A binder to this site on the chaperone NapD from Planctomycetota has to reconcile two kinds of chemistry. The helices and adjoining loops offer nonpolar valine, isoleucine and proline surfaces, but these lie among charged and amide side chains. Covering the former displaces water favorably, whereas burying the latter is costly unless each finds a partner.

The target sequence is: MPLLFGEASAVPISGLIVTFQSSVAEHSNTIAVLRKIPEIDIGESAGSKLAIVIDSETKRRDQEIWDTVQQLPGVIDLAVAMVAFDEDHQAN

The starting binder, a 123-residue nanobody, is: QVQLVESGGGLAKPGGSLRLSCVATGTSFRLVAAGWYRQAPGKDRELVAEIFSAGLINYADSVKGRFTISRDDAKNAVYLQMSDLKSEDTAVYYCNIYASVPQGGRDVVAEYWGQGTRVTVSS

Modelled complex:
Amino acid sequence: MPLLFGEASAVPISGLIVTFQSSVAEHSNTIAVLRKIPEIDIGESAGSKLAIVIDSETKRRDQEIWDTVQQLPGVIDLAVAMVAFDEDHQAN
Amino acid sequence: QVQLVESGGGLAKPGGSLRLSCVATGTSFRLVAAGWYRQAPGKDRELVAEIFSAGLINYADSVKGRFTISRDDAKNAVYLQMSDLKSEDTAVYYCNIYASVPQGGRDVVAEYWGQGTRVTVSS
């Protein structure tokens, strides 16, 4: 029902799985670079995989962050795991 | 492996301009993130501006609209154009770089800091 409105054009909150070339524990400086990006929340890791959430204000900013993460050393894959849209009256 | 050479600091009057440069040299590496931090006497080091490999840029609120960060990949250089300088911009400015360097058949990220260049804004 609520999917009938223009909220589908808003920048979604994206849950992503980052896959590293080796164990996440071996990539602490890459993780430090991720922490510099205020739109990213870093989640749990398991083996070579790290969950992150990206919540950007604009489509341009979102694409720039996505491109930045994909180019980070040690990152071999970046995949969408979940996409969510904000409600009109909900804060970030 | 990577060496940073900072330049462009000095004395400026309020409303003036300075351009800071940070040139990274060394064997094979790729710039991952680069930025400028500053530290005024008695204060903590704070972010001024940073730029990432894909062109993502962040600025501190206090410098937005006055400072511009840029890079020249051919020269492995990072620049901070400072305009409309204010007395509160007086600080030592440090170049910070995260670089991808080869290690054991894979790339690893290493962090480097410059020695700092002083900027003084006074009448």
């Amino acid at each position: 029902m609520p999917l009938l409105f223009g909220e589908a054009s808003a920048v979604p909150i994206s849950g992503l799985i980052v896959t590293f070339q080796s164990s996440v524990a071996e990539h602490s400086n890459t993780i430090a670079v991720l922490r510099k990006i205020p739109e990213i929340d870093i989640g749990e890791s398991a083996g070579s995989k790290l969950a992150i959430v990206i919540d950007s204000e604009t489509k341009r900013r979102d694409q720039e962050i996505w491109d930045t993460v994909q180019q980070l050393p040690g990152v071999i894959d970046l995949a969408v795991a979940m996409v969510a849209f904000d409600e009109d009256h909900q804060a970030n | 492996q990577v060496q940073l050479v900072e330049s462009g600091g000095g004395l400026a009057k309020p409303g003036g301009s300075l351009r800071l440069s940070c040139v990274a040299t060394g064997t094979s590496f790729r710039l991952v993130a680069a930025g400028w931090y500053r530290q005024a006497p008695g204060k903590d080091r704070e972010l001024v501006a940073e730029i990432f490999s894909a062109g993502l840029i962040n600025y501190a609120d206090s410098v937005k609209g006055r400072f511009t960060i840029s890079r020249d990949d051919a020269k492995n250089a990072v620049y901070l154009q400072m305009s409309d300088l204010k007395s509160e911009d007086t600080a030592v400015y440090y170049c910070n770089i995260y670089a991808s360097v080869p290690q054991g058949g894979r790339d690893v990220v290493a962090e480097y800091w410059g020695q700092g260049t002083r900027v003084t804004v006074s009448s």

All structures and binding effects here are computed, and none is measured. Numbering runs sequentially along each chain rather than by an antibody scheme. Mutations are always in the binder, and each mutant is made from and compared with the incumbent, the best design so far.

## Mutant 1: the CDR2 turn

The S53W/A54Y mutant is predicted to bind far worse than the incumbent. Binder Ser53 originally hydrogen-bonds to target Gln71, while Ala54 rests against target Asp67 and Thr68. The mutant cannot be placed reliably, perhaps because two aromatic rings overfill a close approach to the helix.

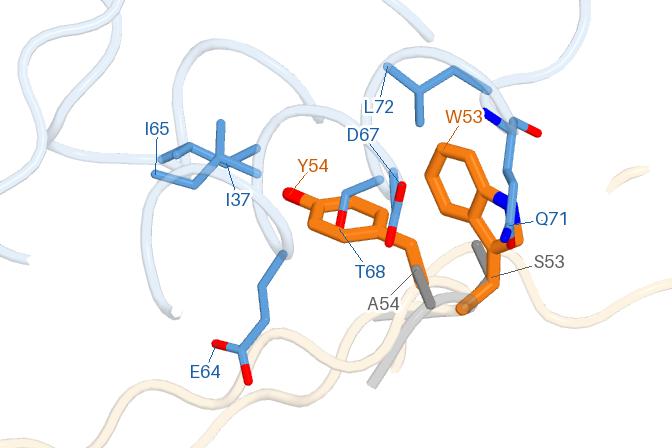
S53W and A54Y, laid onto the incumbent's pose near target Asp67, Thr68 and Gln71, with old side chains gray, new ones orange and target residues blue. Here and below, any dashes link polar atoms that lie close in one sampled model; the text follows the consensus of the predictions, so the two can differ.

## Mutant 2: positions 56, 98 and 106

In simulations, L56S/Y98F/R106Q is predicted to bind much less favorably, with no dependable pose. The binder gives up the leucine covering target Ile37 and Ile65, the hydroxyl of the tyrosine lying on target Ala32, Val33 and Lys36, and the charge paired with target Glu26. Their separate costs are unknown.

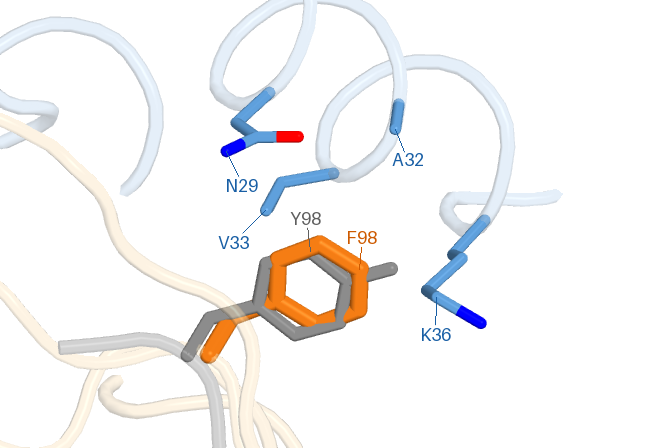
Y98F beside target Asn29, Ala32, Val33 and Lys36.

## Mutant 3: CDR1 and CDR2

The predicted outcome of R30F/F52Y/S53A is a large loss of binding. Binder Arg30 and Ser53 both hydrogen-bond to target Gln71, which neither replacement side chain can do. Tyrosine also brings a hydroxyl to where Phe52 meets target Val33, Lys36, Ile37 and Thr68. No trustworthy pose distinguishes these possible causes.

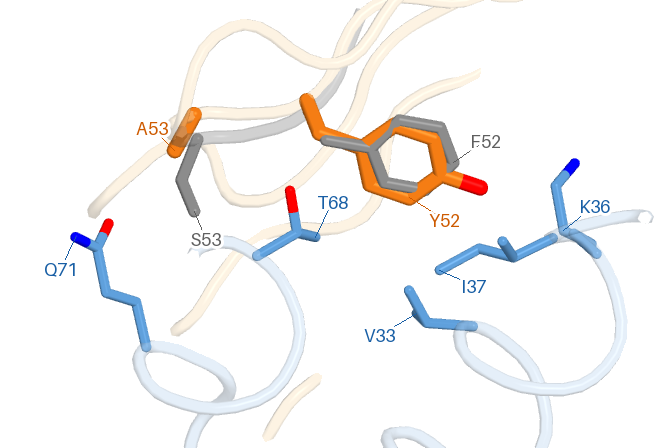
F52Y and S53A with target Val33, Lys36, Ile37, Thr68 and Gln71.

## Mutant 4: neighbors in CDR3

The computed binding of V109N/A110Y is judged worse, and its placement is uncertain. Binder Val109 lies against target Asn29 and Pro73, its backbone hydrogen-bonded to Asn29, which Ala110 only grazes. Added polarity at 109 or bulk at 110 may disturb this fit.

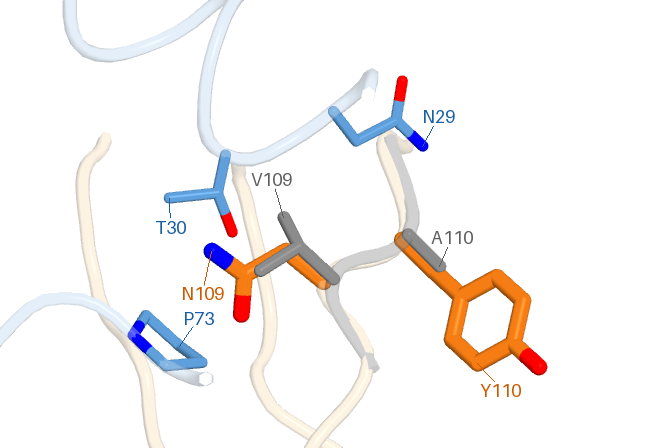
V109N and A110Y, laid onto the incumbent's pose near target Asn29, Thr30 and Pro73.

## Mutant 5: positions 58 and 100

When modelled, N58R/S100L binds far less favorably and finds no convincing pose. Binder Asn58 hydrogen-bonds to target Arg61, so an arginine here could set like charges together. Leucine may also crowd target Pro73, which Ser100 already touches.

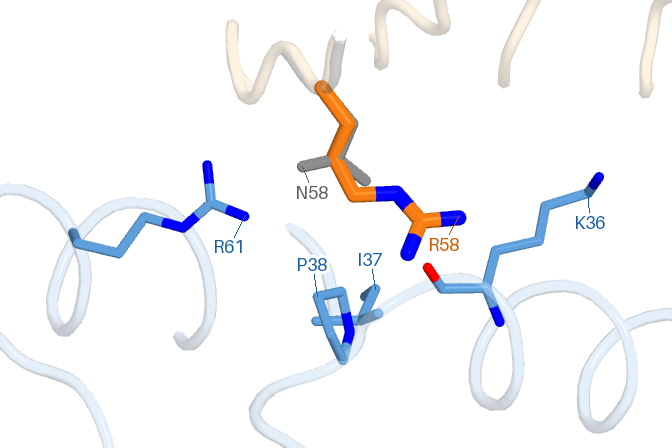
N58R, laid onto the incumbent's pose near target Lys36, Pro38 and Arg61.

## Mutant 6: positions 56 and 96

L56S/N96P brings a large predicted loss, without a reliable pose. Binder Leu56 spans target Ile37, Arg61, Glu64, Ile65 and Thr68, a surface that serine is too short to cover. Asn96 merely brushes target Lys36, but proline could distort the strand entering CDR3, so the loss cannot be assigned to L56S alone.

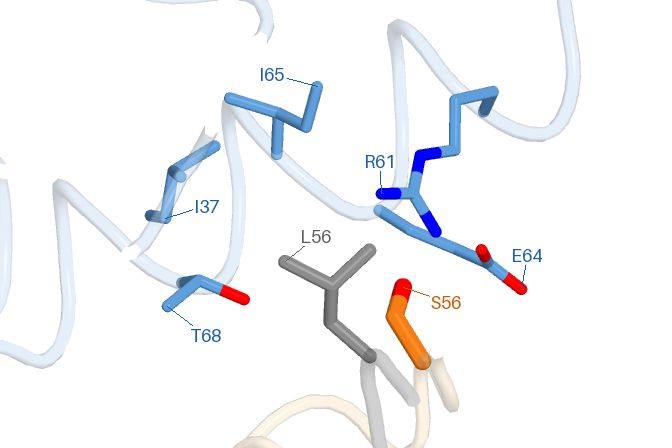
L56S, laid onto the incumbent's pose among target Ile37, Arg61, Glu64, Ile65 and Thr68.

## Mutant 7: positions 52 and 96

F52M/N96L is judged far worse in predicted binding, and its pose is unresolved. Methionine keeps binder position 52 nonpolar but lacks the flat, rigid face that phenylalanine presents to target Val33 and Ile37. Shape may therefore matter, although leucine at 96, near target Lys36, could also contribute.

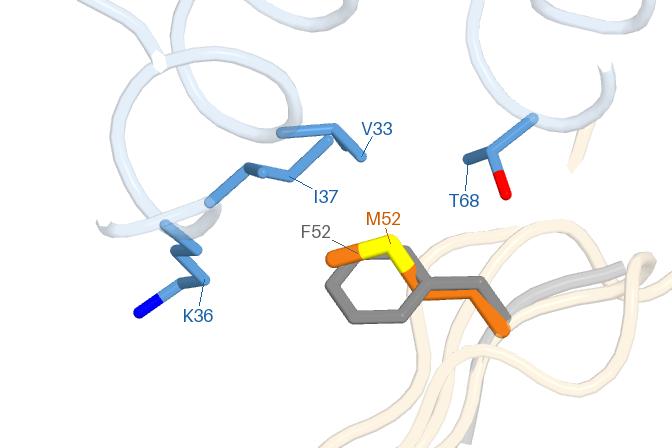
F52M against target Val33, Lys36, Ile37 and Thr68.

## Mutant 8: positions 57 and 109

In simulations, I57V/V109Y is expected to bind much less favorably and cannot be confidently positioned. Binder residue 57 holds target Arg61 through its backbone, which valine retains. The likelier difficulty is fitting tyrosine into the space that Val109 occupies against target Asn29 and Pro73.

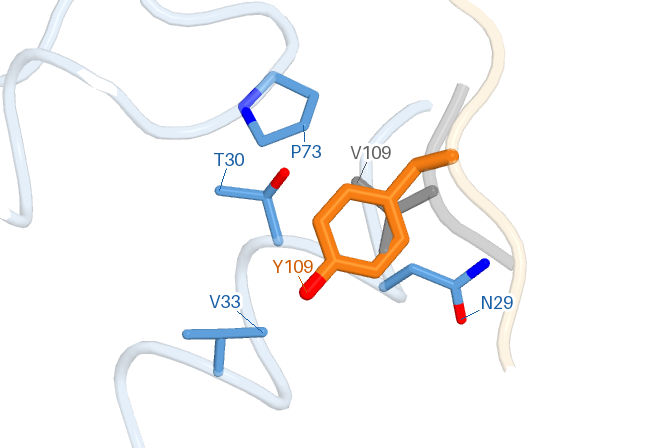
V109Y near target Asn29, Thr30, Val33 and Pro73.

## Mutant 9: CDR1 and CDR3

The expected outcome of A33K/S100G/R106L is a large loss of binding. The binder gains a long cation beside target Val33, loses the side chain touching target Pro73, and forfeits its salt bridge to target Glu26. With no credible pose, any of these could be responsible.

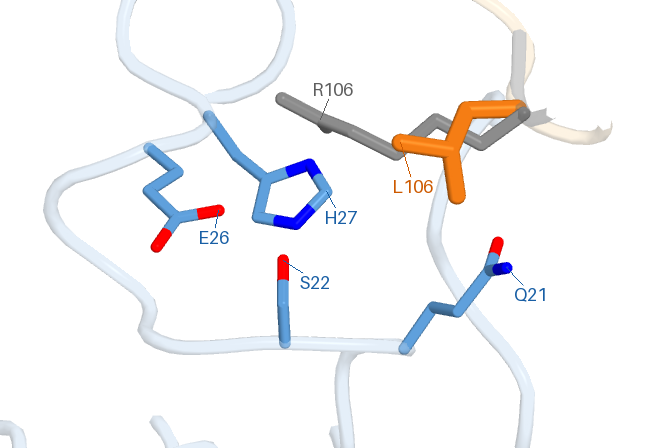
R106L, laid onto the incumbent's pose near target Gln21, Glu26 and His27.

## Mutant 10: positions 53 and 109

The predicted binding of S53Q/V109E is worse, and the nanobody sits differently. Formerly at target Gln71, binder residue 53 now skims target Glu44. Residue 109 leaves target Asn29 and Pro73 to hydrogen-bond with the backbone of target Gly47. The new arrangement apparently fails to repay what is abandoned.

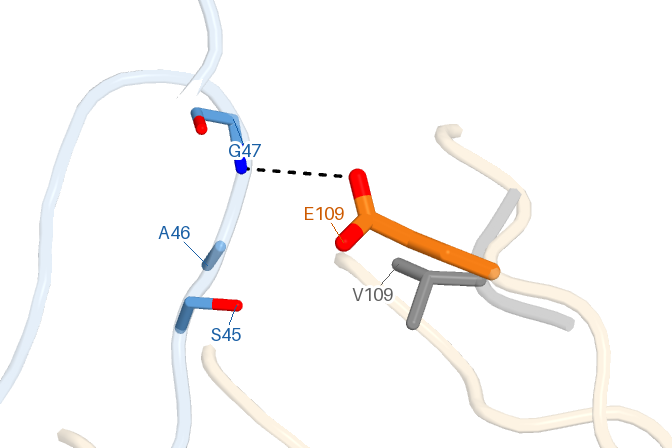
V109E near target Ser45, Ala46 and Gly47, with the old binder laid onto the new pose.

## Mutant 11: along CDR2

Modelled with the target, F52Y/L56T/N58S binds far less favorably, with no secure placement. Binder positions 52 and 56, which share target Ile37 and Thr68, both acquire hydroxyls, while serine shortens the residue that reaches target Arg61. A more polar loop plausibly suits this patch poorly. The starting design remains the incumbent.

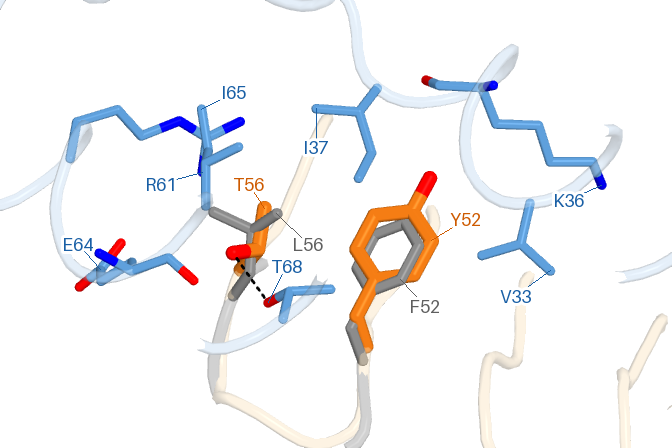
F52Y and L56T around target Val33, Ile37, Ile65 and Thr68.

## Mutant 12: positions 53, 54 and 109

S53I/A54G/V109A yields a predicted gain and becomes the incumbent. Binder Ile53 trades a side-chain hydrogen bond for packing against target Gln71, and Gly54 only lightly touches the helix. Ala109 preserves valine's contacts with target Asn29 and Pro73. Binder Arg106 gains contact with target Gln21, while Val32 leaves target Val33. Trimming two side chains may let the loops settle better, but no mutation is isolated.

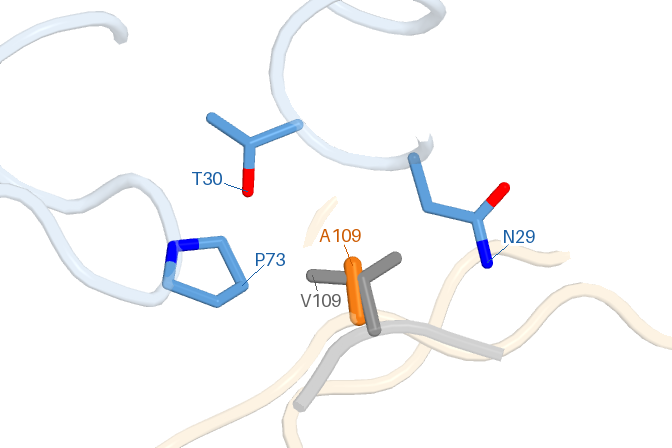
V109A beside target Asn29, Thr30 and Pro73.

## Mutant 13: positions 52 and 107

F52E/D107R is predicted to bind far worse than the new incumbent, and its pose is indeterminate. Glutamate puts a charge where binder Phe52 covers target Val33 and Ile37, and nearby target Lys36 may not offset the cost of burial. D107R simultaneously reverses a charge beside target Pro73.

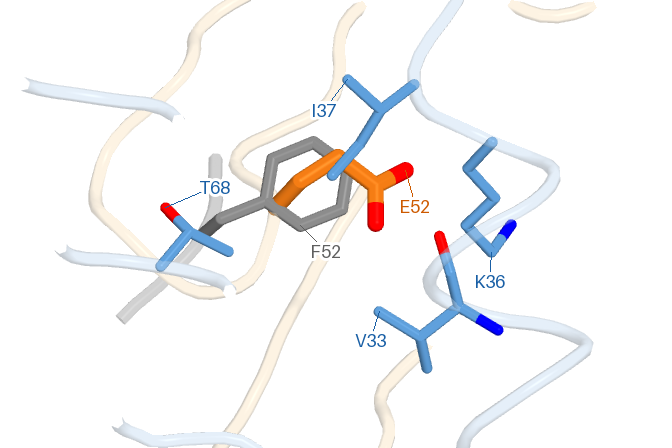
F52E, laid onto the incumbent's pose near target Val33, Lys36, Ile37 and Thr68.

## Mutant 14: positions 55 and 100

In simulations, G55S/S100D is predicted to bind more favorably, and both mutations are carried forward. Their own contacts do not explain why: binder residue 55 still grazes target Glu64 and Thr68, and residue 100 still meets target Pro73. Elsewhere, binder Val32, Leu56 and Val108 pick up target Val33, Thr68 and Pro73 respectively, while Tyr98 loses target Asn29 and Ala109 loses Pro73.

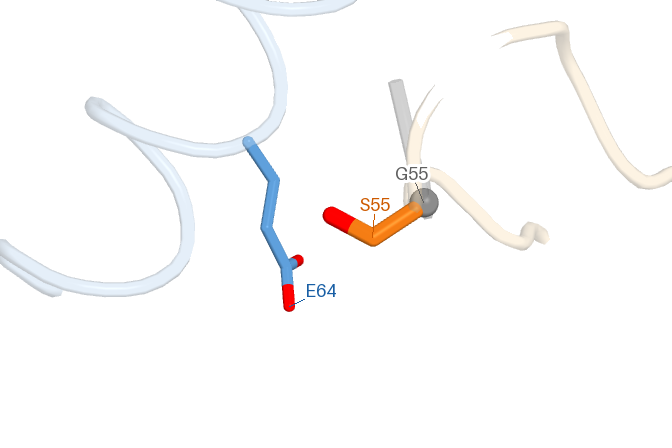
G55S next to target Glu64.

## Mutant 15: positions 53, 57 and 58

The computed outcome of I53L/I57Q/N58M is no real change, so the incumbent stays. Binder Leu53 keeps isoleucine's backbone hydrogen bond to target Thr68 and its packing on Gln71, and also reaches target Leu72. Gln57 retains the backbone bond to target Arg61. Met58 exchanges a hydrogen bond to Arg61 for contact with target Ile37 and Pro38, possibly an even trade.

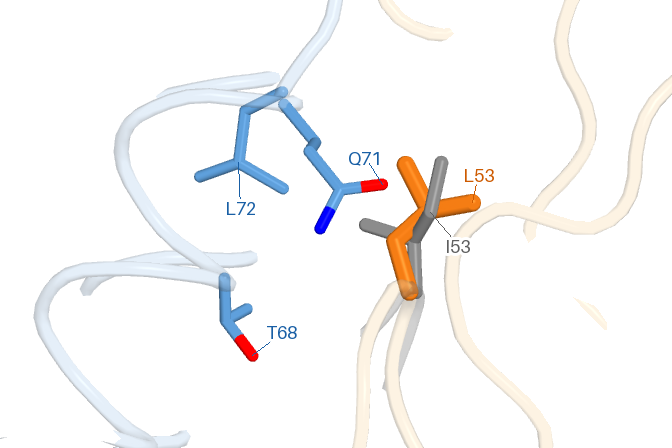
I53L with target Thr68, Gln71 and Leu72.

## Mutant 16: positions 50 and 57

E50D/I57L is judged better in predicted binding and replaces the incumbent. Binder Asp50 keeps the salt bridge to target Lys36 without glutamate's packing, and Leu57 keeps the backbone bond to target Arg61. Binder Asn58 shifts from Arg61 to target Pro38. Tyr98 and Ala109 recover target Asn29 and Pro73, while Val32 and Val108 lose target Val33 and Pro73. The shorter acid may allow a better fit, though either mutation could account for the gain.

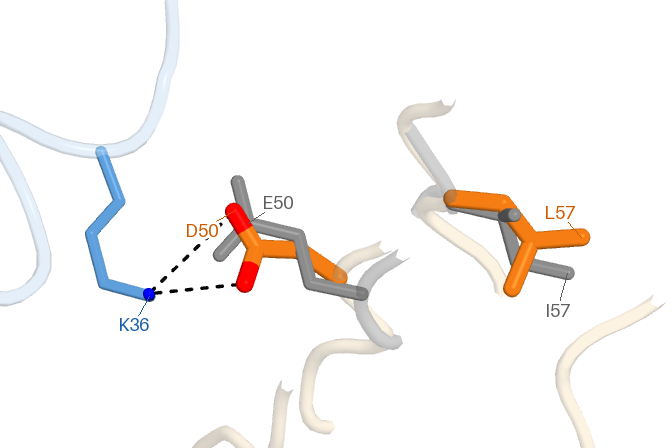
E50D and I57L, with target Lys36.

## Mutant 17: returning to 53 and 109

When modelled, I53S/A109E binds far less favorably. Binder Glu109 adds hydrogen bonds to target His27 and Thr30, and Ser55 gains one to target Glu64. However, Ser53 loses isoleucine's hold on target Thr68 and Gln71, Phe52 leaves Thr68, and the salt bridge from Arg106 to target Glu26 disappears. The added polar contacts seem not to compensate for these losses.

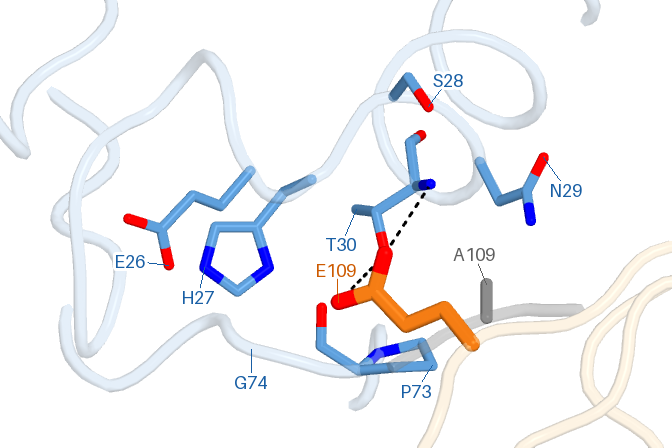
A109E among target Glu26, His27, Asn29, Thr30 and Pro73.

## Mutant 18: positions 53, 100 and 105

I53L/D100N/G105E produces a large predicted loss that the contacts do not account for. Binder Leu53 gives up packing on target Thr68 but keeps the backbone bond, Asn100 still meets target Pro73, and Glu105 remains marginal to target Gln21. Binder Ser55 and Asn58 even gain hydrogen bonds. Since I53L appears in the neutral mutant 15, suspicion leans toward the charge changes or the loss of glycine's flexibility.

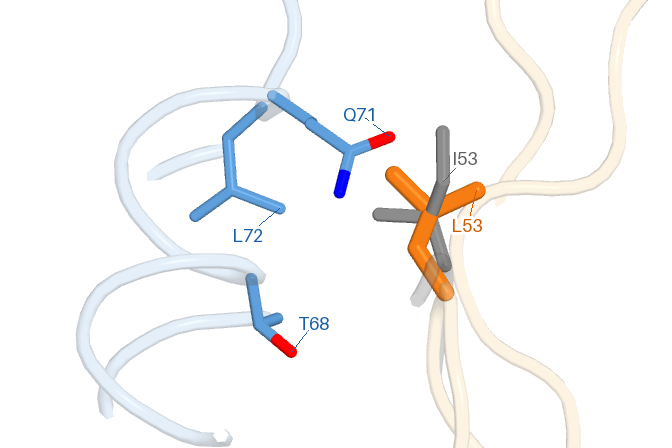
I53L beside target Thr68, Gln71 and Leu72.

## Mutant 19: positions 56 and 98

The predicted binding of L56W/Y98H is far worse, with no reliable pose. Tryptophan may be too large for the niche that binder Leu56 fills by target Ile37 and Ile65. Histidine offers a smaller, more polar ring than Tyr98 to target Asn29, Ala32 and Val33.

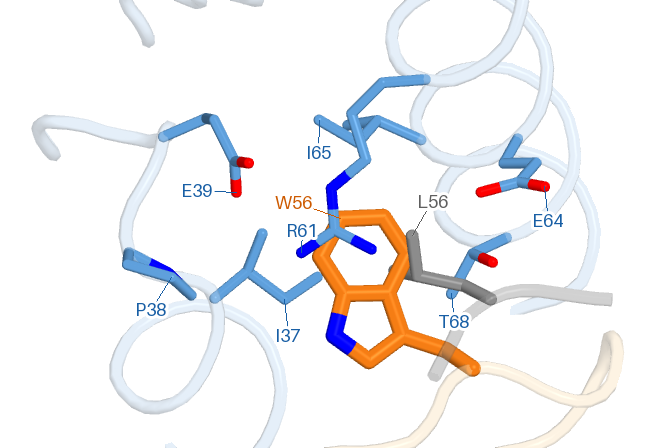
L56W near target Ile37, Arg61, Glu64, Ile65 and Thr68.

## What the target asks of a binder

The best design overall is mutant 16, which carries E50D, S53I, A54G, G55S, I57L, S100D and V109A. It is predicted to bind far better than the starting design, through a confidently modelled interface.

Its sequence is: QVQLVESGGGLAKPGGSLRLSCVATGTSFRLVAAGWYRQAPGKDRELVADIFIGSLLNYADSVKGRFTISRDDAKNAVYLQMSDLKSEDTAVYYCNIYADVPQGGRDVAAEYWGQGTRVTVSS

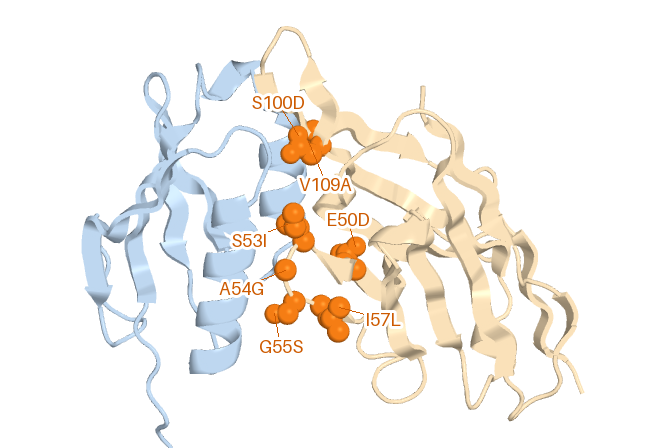
The final complex, with the target pale blue, the binder pale orange and side chains that differ from the start as orange spheres.

The predictions favor a nonpolar center built from binder Phe52, Leu56 and Tyr98, covering target Ala32, Val33, Ile37, Ile65 and Thr68. Every mutant altering one of these binder residues fares much worse in the models, though always with other mutations present. Beside them, the favored arrangement is a branched aliphatic residue at 53 against target Thr68 and Gln71, with glycine at 54 and serine at 55. In CDR3 it is a small nonpolar residue at 109 against target Asn29 and Pro73, with aspartate at 100.

Around this center, the favored design pairs binder Asp50 and Tyr37 with target Lys36, Arg106 with target Glu26, and Arg30 with the backbone of target Gln71. Position 57 binds target Arg61 through its backbone and appears to accept several side chains.

The predictions argue against added polarity or a changed shape at 52 and 56, aromatic bulk at 53 and 54, large or polar residues at 109, and removing the charge at 106. They also give no reason to add hydrogen bonds at the expense of existing packing and salt bridges.